# An antibody Fv against a muconolactone isomerase domain-containing protein

The target was a muconolactone isomerase domain-containing protein.

Target sequence: MTRSNPTMLYLLDFQVEYGPDMTQKDLFSVWSKEAEAALNAKKAGVVVDLWKCVGERRVIAIVNVESPDILDQILFSLPIMKAMGQYVNVKVTSLRRYEDFANDVNQWLT

Starting Fv, numbered sequentially along each chain: VH: EVQLVQSGAEVKKPGESLKISCKGSGYLFTYYFIGWVRQMPGKGLEWMGLIAPRNGNTEYSPSFQGQVTISADKSITTAYLQWSSLKASDTAMYYCARGDQLHPPRYDSWGQGTLVTVSS VL: DIVMTQTPLSSPVTLGQPASISCRSSQSFDGPAADSHFSWLQQRPGQPPRLLIYEISKRFSGVPDRFSGSGAGTDFTLKISRVEAEDVGVYYCMQSLGPRATFGGGTKVEIK

A model of the two together, with the target as the first chain:
């Protein structure tokens, strides 16, 4: 019996800028809702883990979802993207488990 | 359309085991929590706990920790509430509800309820 | 833990007249995300609960505009501007801190 869904790993790299006339207090008001959503998504298993980059308005996350279509639906639904999405750049990188790549390399050599 | 369909009413004796079900449809099941809520006859709502079907993570109210088991089978989009040994005080209506993971759970869709009667 | 206290316990109302239901929390809902933690549910007789108001004042899909929510801090109010026969039932306030939820004791709205 197979034990896992076909899921895909993505690296998300969020760069957050201030909007016009936005104070840090304004930004943190939006970000507070975003942080709660992200931690709930981590509990639910959609977010594998995430980190705030020290000294930067930048967050790195690893997510585990079934498709890029679902990933975009989640991204569009994020509180920070709804509130100030035009000031948030998200860079998405598709990932593979290193073990799978290592196996491919070994098979290629045979 | 979003639906949560629960298993039918149960009549049991104290000491018996029971597993009731909640089947979700019309949405991406593993992207929502499933919560369980008890309503004793003539009383209000009590939050029992929830499960993340995607990874099996659970959380229980302190009042229900160790009293029930919450589980899920994501391959058939179903969550379960289970007792190993029922008591007469378990007589109640039990609801499942789904909670969005991108907010504090709103419980925006509810099952029809499962009446459990435990008579001594 | 948070205790949600509703008043009144029962609210008999003449058809077409307003109803007002209060909920008081034992802890203040403060901070930037406070509004996202507070909801109202409606339970009609013999039916499951349904989400009525979320984020203190936002009506859920399909909820008539005669329902409104307000409040801040520890004190929250649900109002029905003109009670209709279909509004009979029990109303619960609910808070959600993280994945957990806590309900108020309920307020029964009935036609007198």
């Amino acid at each position: 019996m197979t034990r896992s869904n076909p899921t895909m790993l993505y690296l998300l790299d969020f760069q957050v800028e201030y909007g016009p006339d936005m104070t840090q207090k304004d930004l943190f008001s939006v970000w507070s809702k975003e942080a709660e959503a992200a931690l709930n998504a981590k509990k639910a298993g959609v977010v594998v883990d995430l980190w705030k980059c020290v000294g930067e308005r930048r967050v790195i996350a690893i997510v585990n979802v079934e498709s890029p279509d679902i990933l975009d639906q989640i991204l569009f639904s994020l509180p920070i993207m709804k509130a100030m999405g035009q000031y948030v750049n998200v860079k998405v990188t598709s990932l593979r488990r290193y073990e799978d790549f290592a196996n491919d390399v070994n098979q290629w050599l045979t | 359309e979003v639906q949560l369909v629960q298993s039918g009413a149960e009549v049991k004796k104290p000491g018996e085991s029971l597993k009731i079900s909640c089947k979700g449809s019309g949405y991406l099941f593993t992207y929502y929590f499933i919560g369980w809520v008890r309503q004793m006859p003539g009383k209000g709502l009590e939050w029992m706990g929830l499960i993340a079907p995607r990874n099996g993570n659970t959380e229980y109210s302190p009042s229900f920790q160790g009293q029930v088991t919450i589980s899920a089978d994501k391959s058939i989009t179903t969550a379960y509430l289970q007792w190993s040994s029922l008591k007469a005080s378990d007589t109640a209506m039990y609801y499942c509800a789904r909670g969005d993971q991108l907010h504090p759970p709103r419980y925006d869709s509810w099952g029809q309820g499962t009446l459990v009667t435990v008579s001594s | 833990d948070i205790v949600m206290t509703q008043t009144p316990l029962s609210s008999p109302v003449t058809l077409g007249q307003p109803a007002s239901i209060s909920c008081r929390s034992s802890q203040s809902f403060d901070g930037p995300a406070a509004d996202s933690h507070f909801s109202w549910l409606q339970q009609r007789p013999g039916q499951p609960p349904r989400l009525l108001i979320y984020e203190i004042s936002k009506r859920f899909s399909g909820v008539p505009d005669r329902f409104s929510g307000s409040g801040a801090g520890t004190d929250f109010t649900l109002k029905i501007s003109r009670v209709e026969a279909e509004d009979v039932g029990v109303y619960y306030c609910m808070q959600s801190l993280g994945p957990r939820a806590t309900f108020g004791g309920g307020t029964k709205v009935e036609i007198k």

All structures were predicted, and each mutation's effect came from comparing computed interfaces rather than from measurement.

## CDR-H3 and CDR-L1 around target Glu36

In the first step, the predicted change in binding for heavy-chain p.Pro104Leu was negligible. This CDR-H3 proline rested against Glu36 on a target helix, and leucine lay against the same residue, while nearby heavy-chain Leu102 lost its contact with target Ala37. The larger, more flexible side chain found no new partner, which may be why it offered no advantage. The starting Fv remained the best design so far.

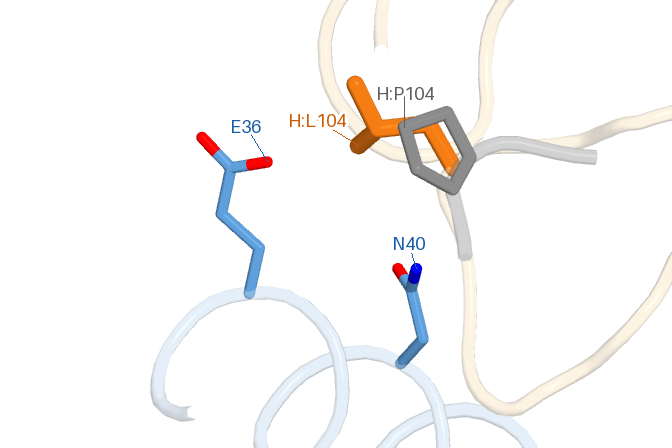
Heavy-chain p.Pro104Leu, with the old side chain in gray, the new one in orange, and target Glu36 and Asn40 in blue. The close-ups each come from a single predicted structure, whose polar contacts are dashed; the text goes by what most predictions agree on, which may be fewer bonds.

Swapping in light-chain p.Ser36Leu gave a stronger predicted binder. The small CDR-L1 serine had only grazed target Glu36, whereas leucine settled against both Glu36 and Lys33 of the target. Lysine and glutamate carry their charges at the ends of hydrocarbon stems, so a nonpolar side chain can lie along them.

That extra packing may have helped in this particular background, although other contacts shifted too: heavy-chain Gln101 parted from target Ala44, and light-chain Pro99 from target Lys43. The mutation was carried forward.

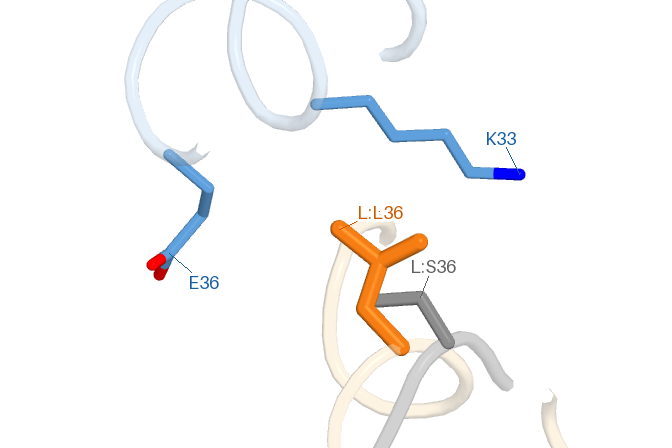
Light-chain p.Ser36Leu beside target Lys33 and Glu36.

## CDR-H1 and CDR-H2

When the binder took on heavy-chain p.Leu28Ile, its engagement with the target was predicted to be impaired. Both side chains touched target Ile70 from CDR-H1, but with isoleucine present, heavy-chain Tyr31 no longer packed against target Glu66. Isoleucine has the same atoms as leucine but branches closer to the backbone, and that shape may have nudged the loop enough to disturb the tyrosine. Leucine was kept.

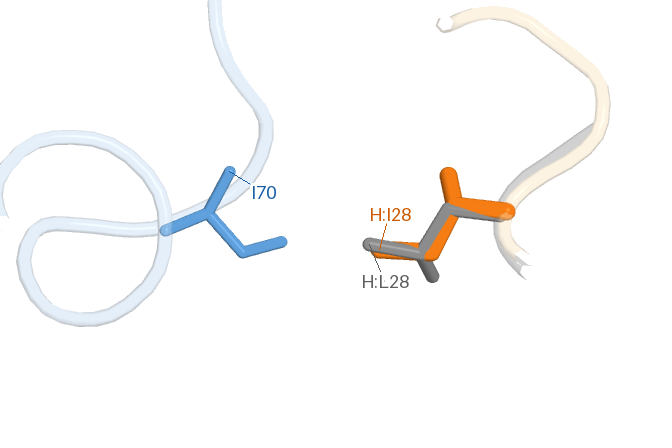
Heavy-chain p.Leu28Ile beside target Ile70.

For heavy-chain p.Asn55Glu, the computed change in binding was a decrease. The CDR-H2 asparagine had hydrogen-bonded to the backbone of target Lys43 and lain against target Gly45. Glutamate only brushed that glycine, and heavy-chain Asn57 also lost its hydrogen bond to the target Lys43 backbone.

An asparagine amide can donate a hydrogen bond to a backbone carbonyl, while a glutamate carboxylate cannot, which probably accounted for the loss. Target Asn40 gained packing from heavy-chain Phe33 and hydrogen bonds from the backbones of heavy-chain Asp100 and Gln101, but these did not make up the difference. The mutation was dropped.

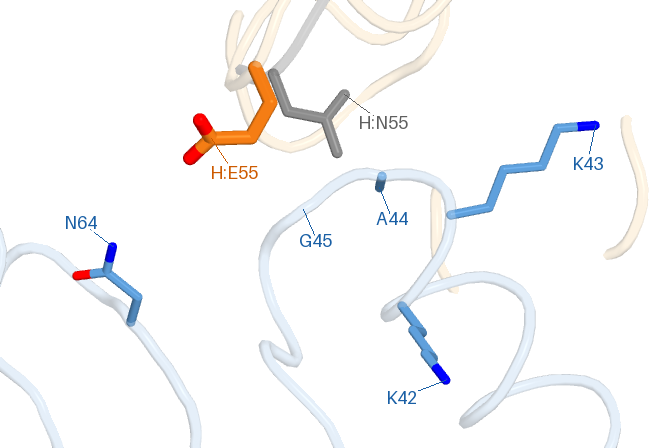
Heavy-chain p.Asn55Glu with target Lys42, Lys43, Ala44, Gly45 and Asn64.

With heavy-chain p.Tyr32Phe swapped in, the Fv was expected to bind much like the best design so far. Neither ring held a lasting contact with the target from this CDR-H1 position, so removing the hydroxyl apparently took nothing from the interface. Tyrosine stayed.

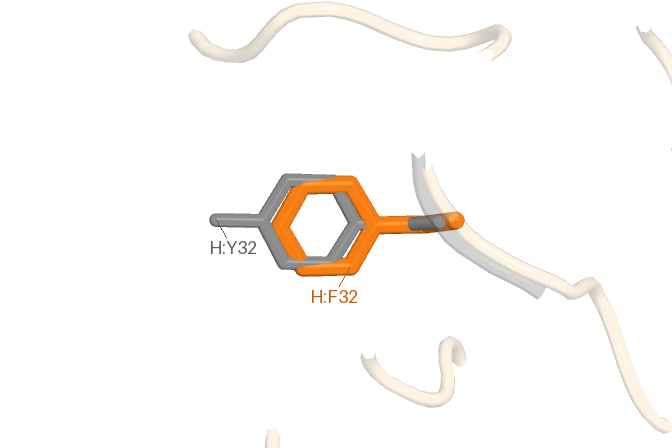
Heavy-chain p.Tyr32Phe, with no target residue near enough to be drawn.

## CDR-H3 near target Asn40 and Ala41

Once the binder carried heavy-chain p.Pro105Phe, its modelled engagement with the target was enhanced. Neither proline nor phenylalanine touched the target consistently, and the new contacts appeared among their CDR-H3 neighbours. Heavy-chain Leu102 formed a backbone hydrogen bond to target Asn40 and reached target Leu78, while heavy-chain Pro104 came to rest on target Asn40.

Proline restricts the shapes a backbone can adopt, so replacing it may have let the loop seat itself better, though the aromatic ring could also have supported the loop from within. Either way, the benefit seemed indirect. This variant became the best design so far.

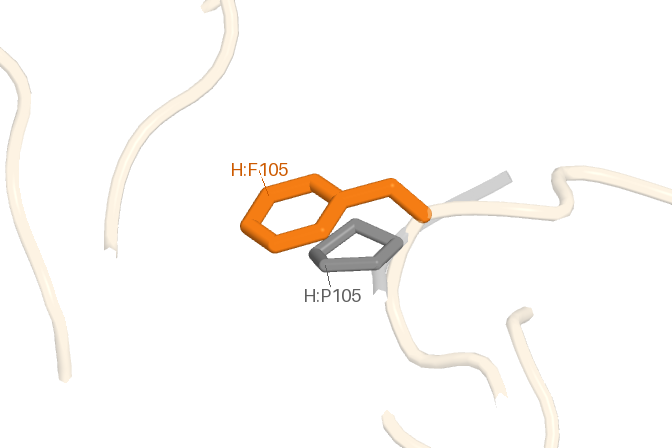
Heavy-chain p.Pro105Phe, with no target residue close enough to appear.

The predicted effect of heavy-chain p.Gln101Leu on binding was an increase. Glutamine had packed against target Ala41 and Val46, and its backbone had hydrogen-bonded to that of Ala41. Leucine gave up the hydrogen bond, kept both packing partners and added target Ile74.

These target side chains are all nonpolar. Leucine probably suited them because it could cover the patch without burying a polar amide, which is costly to take out of water. The mutation was carried forward.

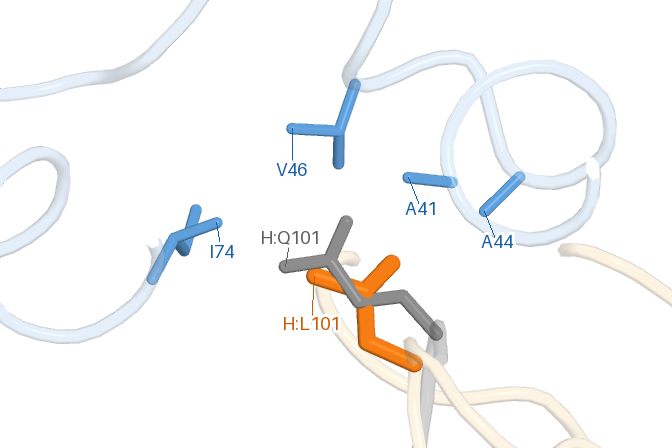
Heavy-chain p.Gln101Leu among target Ala41, Ala44, Val46 and Ile74.

## CDR-L1 and CDR-H1 along the target helix

Putting in light-chain p.His37Asn left predicted binding level with that of the best design so far. The CDR-L1 histidine had hydrogen-bonded to target Glu36, and asparagine did likewise, suggesting that either donor would serve. The salt bridge between light-chain Asp35 and target Lys33 disappeared without an evident penalty. Histidine was retained.

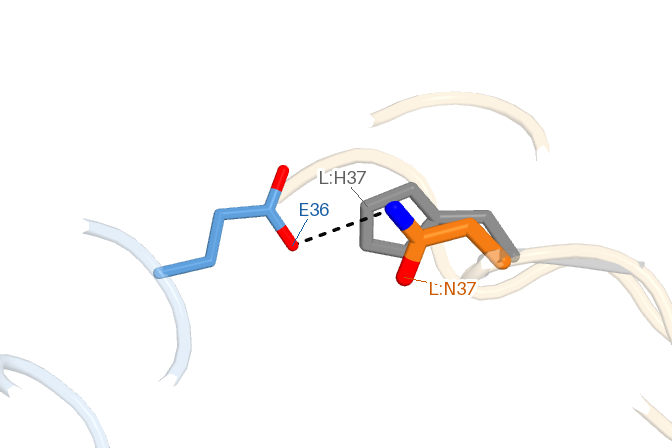
Light-chain p.His37Asn beside target Glu36.

When the binder took on light-chain p.Leu36Ser, restoring the starting residue, its engagement was predicted to be preserved. By this step leucine packed only against target Lys33, and serine traded that for a glancing contact with target Glu36. Light-chain Ala33 left target Ser32 and picked up target Glu36, and light-chain Asp35 again lost its salt bridge.

Leucine's earlier advantage was therefore no longer apparent after the two CDR-H3 mutations, which suggested that its value depended on the rest of the interface. Since serine brought no gain either, leucine stayed.

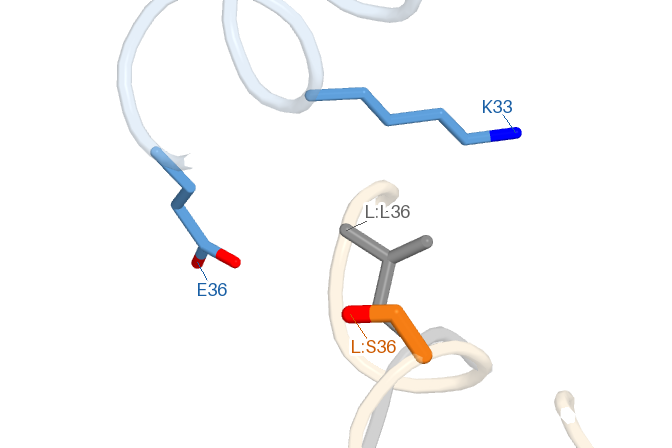
Light-chain p.Leu36Ser with target Lys33 and Glu36.

The modelled change in binding for heavy-chain p.Phe33Thr was a decrease. The CDR-H1 phenylalanine had lain across target Lys43 and Ala44 at the end of the helix, whereas threonine kept no stable contact. The short, polar side chain presumably could not span the gap that the ring had filled. Phenylalanine was kept.

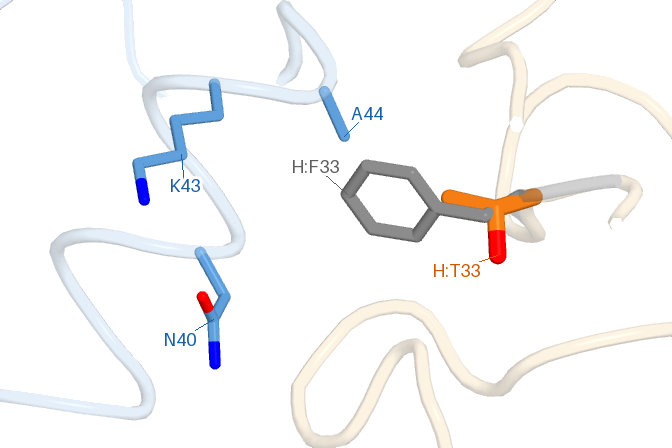
Heavy-chain p.Phe33Thr with target Asn40, Lys43 and Ala44.

Swapping in light-chain p.Ala33Lys produced an Fv predicted to bind about as well as the best design so far. The CDR-L1 alanine had touched Ser32 and Lys33 of the target. The new lysine kept only the serine contact but formed a salt bridge with target Glu36, against which light-chain His37 now also packed.

Charged groups must shed some water to pair up, and lysine loses flexibility when pinned, so the bridge may have cost about as much as it returned. The mutation was not carried forward.

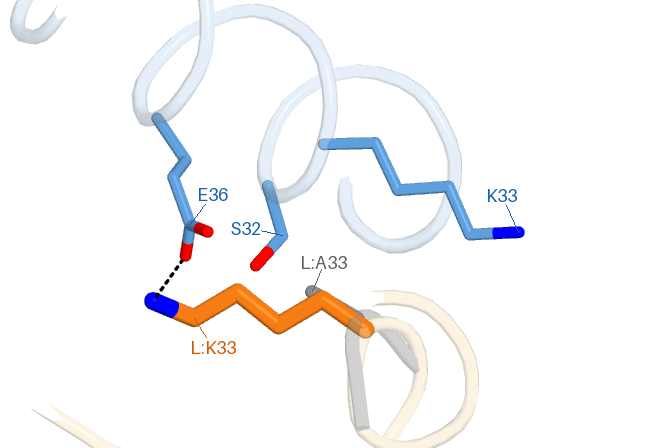
Light-chain p.Ala33Lys with target Ser32, Lys33 and Glu36.

With light-chain p.Leu36Glu in the binder, computed engagement with the target held steady. Like leucine, the glutamate lay against target Lys33, although it also brought a negative charge close to the target's own Glu36. Water may have screened the repulsion. Taken with the serine result, this suggested that the position was by now fairly indifferent to side-chain chemistry. Leucine remained.

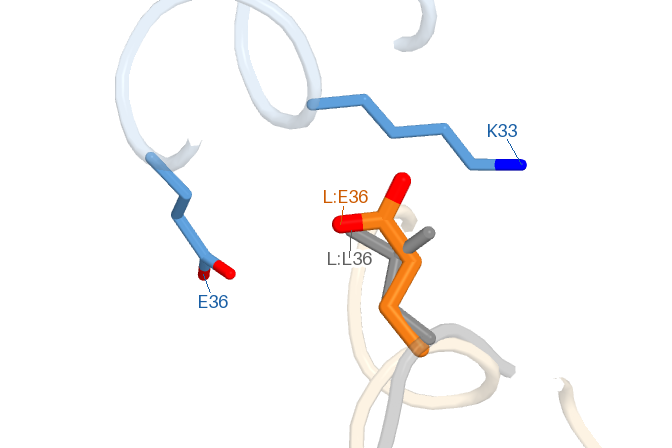
Light-chain p.Leu36Glu beside target Lys33 and Glu36.

For light-chain p.His37Lys, there was essentially no predicted change in binding. Histidine's hydrogen bond to target Glu36 became a salt bridge from lysine. Histidine, asparagine and lysine had now all reached that carboxylate with similar results, so a full positive charge appeared to add little over a neutral donor. The best design so far kept its histidine.

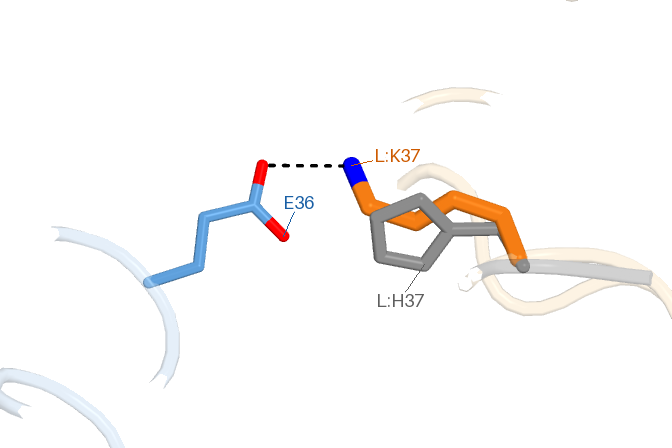
Light-chain p.His37Lys beside target Glu36.

## CDR-H2 near target Gly45 and Glu66

Introducing heavy-chain p.Arg54Leu made the Fv a weaker predicted binder. The CDR-H2 arginine had stretched along target Ala44, Gly45 and Val46, hydrogen-bonded to the backbones of target Gly45 and Asn64, and formed a salt bridge with target Glu66. Leucine retained only the packing against target Gly45 and Val46, and heavy-chain Tyr31 also lost a hydrogen bond to target Glu66.

Leucine could imitate part of arginine's hydrocarbon stem but not its guanidinium tip. Unlike the salt bridges from CDR-L1, this one belonged to a network that included the target backbone, which may explain why the residue mattered more. Arginine was kept.

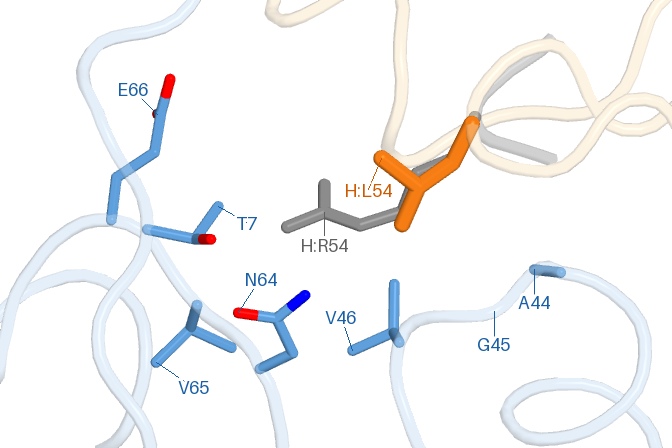
Heavy-chain p.Arg54Leu with target residues including Ala44, Gly45, Val46, Asn64 and Glu66.

## The interface as a whole

The best design overall carried heavy-chain p.Gln101Leu and p.Pro105Phe together with light-chain p.Ser36Leu. It was predicted to bind far better than the starting Fv, and its interface was modelled with confidence.

Final Fv: VH: EVQLVQSGAEVKKPGESLKISCKGSGYLFTYYFIGWVRQMPGKGLEWMGLIAPRNGNTEYSPSFQGQVTISADKSITTAYLQWSSLKASDTAMYYCARGDLLHPFRYDSWGQGTLVTVSS VL: DIVMTQTPLSSPVTLGQPASISCRSSQSFDGPAADLHFSWLQQRPGQPPRLLIYEISKRFSGVPDRFSGSGAGTDFTLKISRVEAEDVGVYYCMQSLGPRATFGGGTKVEIK

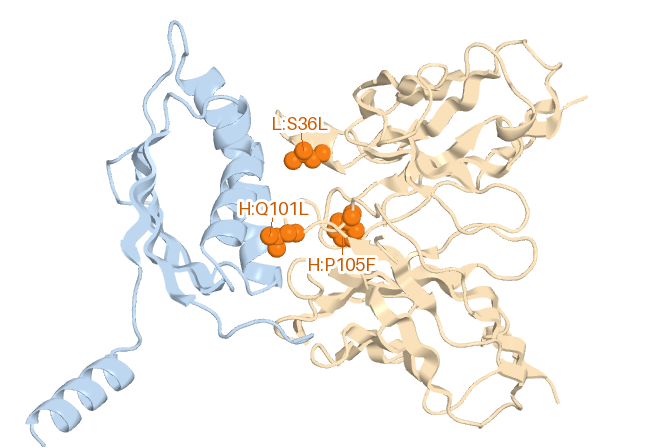
The final complex, with the target in pale blue, the binder in pale orange and side chains that differ from the start as orange spheres.

The predictions favored a binder anchored by its heavy chain, with well-fitted nonpolar side chains. These were leucine at position 101 against target Ala41, Val46 and Ile74, phenylalanine at 33 over target Lys43 and Ala44, and leucine at 28 on target Ile70. Phenylalanine was preferred to proline at heavy-chain 105, apparently for how it positioned CDR-H3 against target Asn40 and Leu78. Heavy-chain Tyr31 and Leu102 also made broad contact, but neither was mutated.

Among polar contacts, the predictions favored hydrogen-bond donors that reached the target backbone: heavy-chain Asn55 at target Lys43, and heavy-chain Arg54 at target Gly45 and Asn64, with its charge paired to target Glu66. Light-chain CDR-L1 was more permissive. Leucine at 36 helped only in the early background, position 37 accepted each donor tried, and added salt bridges to target Glu36 brought no predicted gain. The changes to avoid, according to the predictions, all lay in the heavy chain: branching near the backbone at 28, a small polar residue at 33, a purely nonpolar one at 54 and a carboxylate at 55.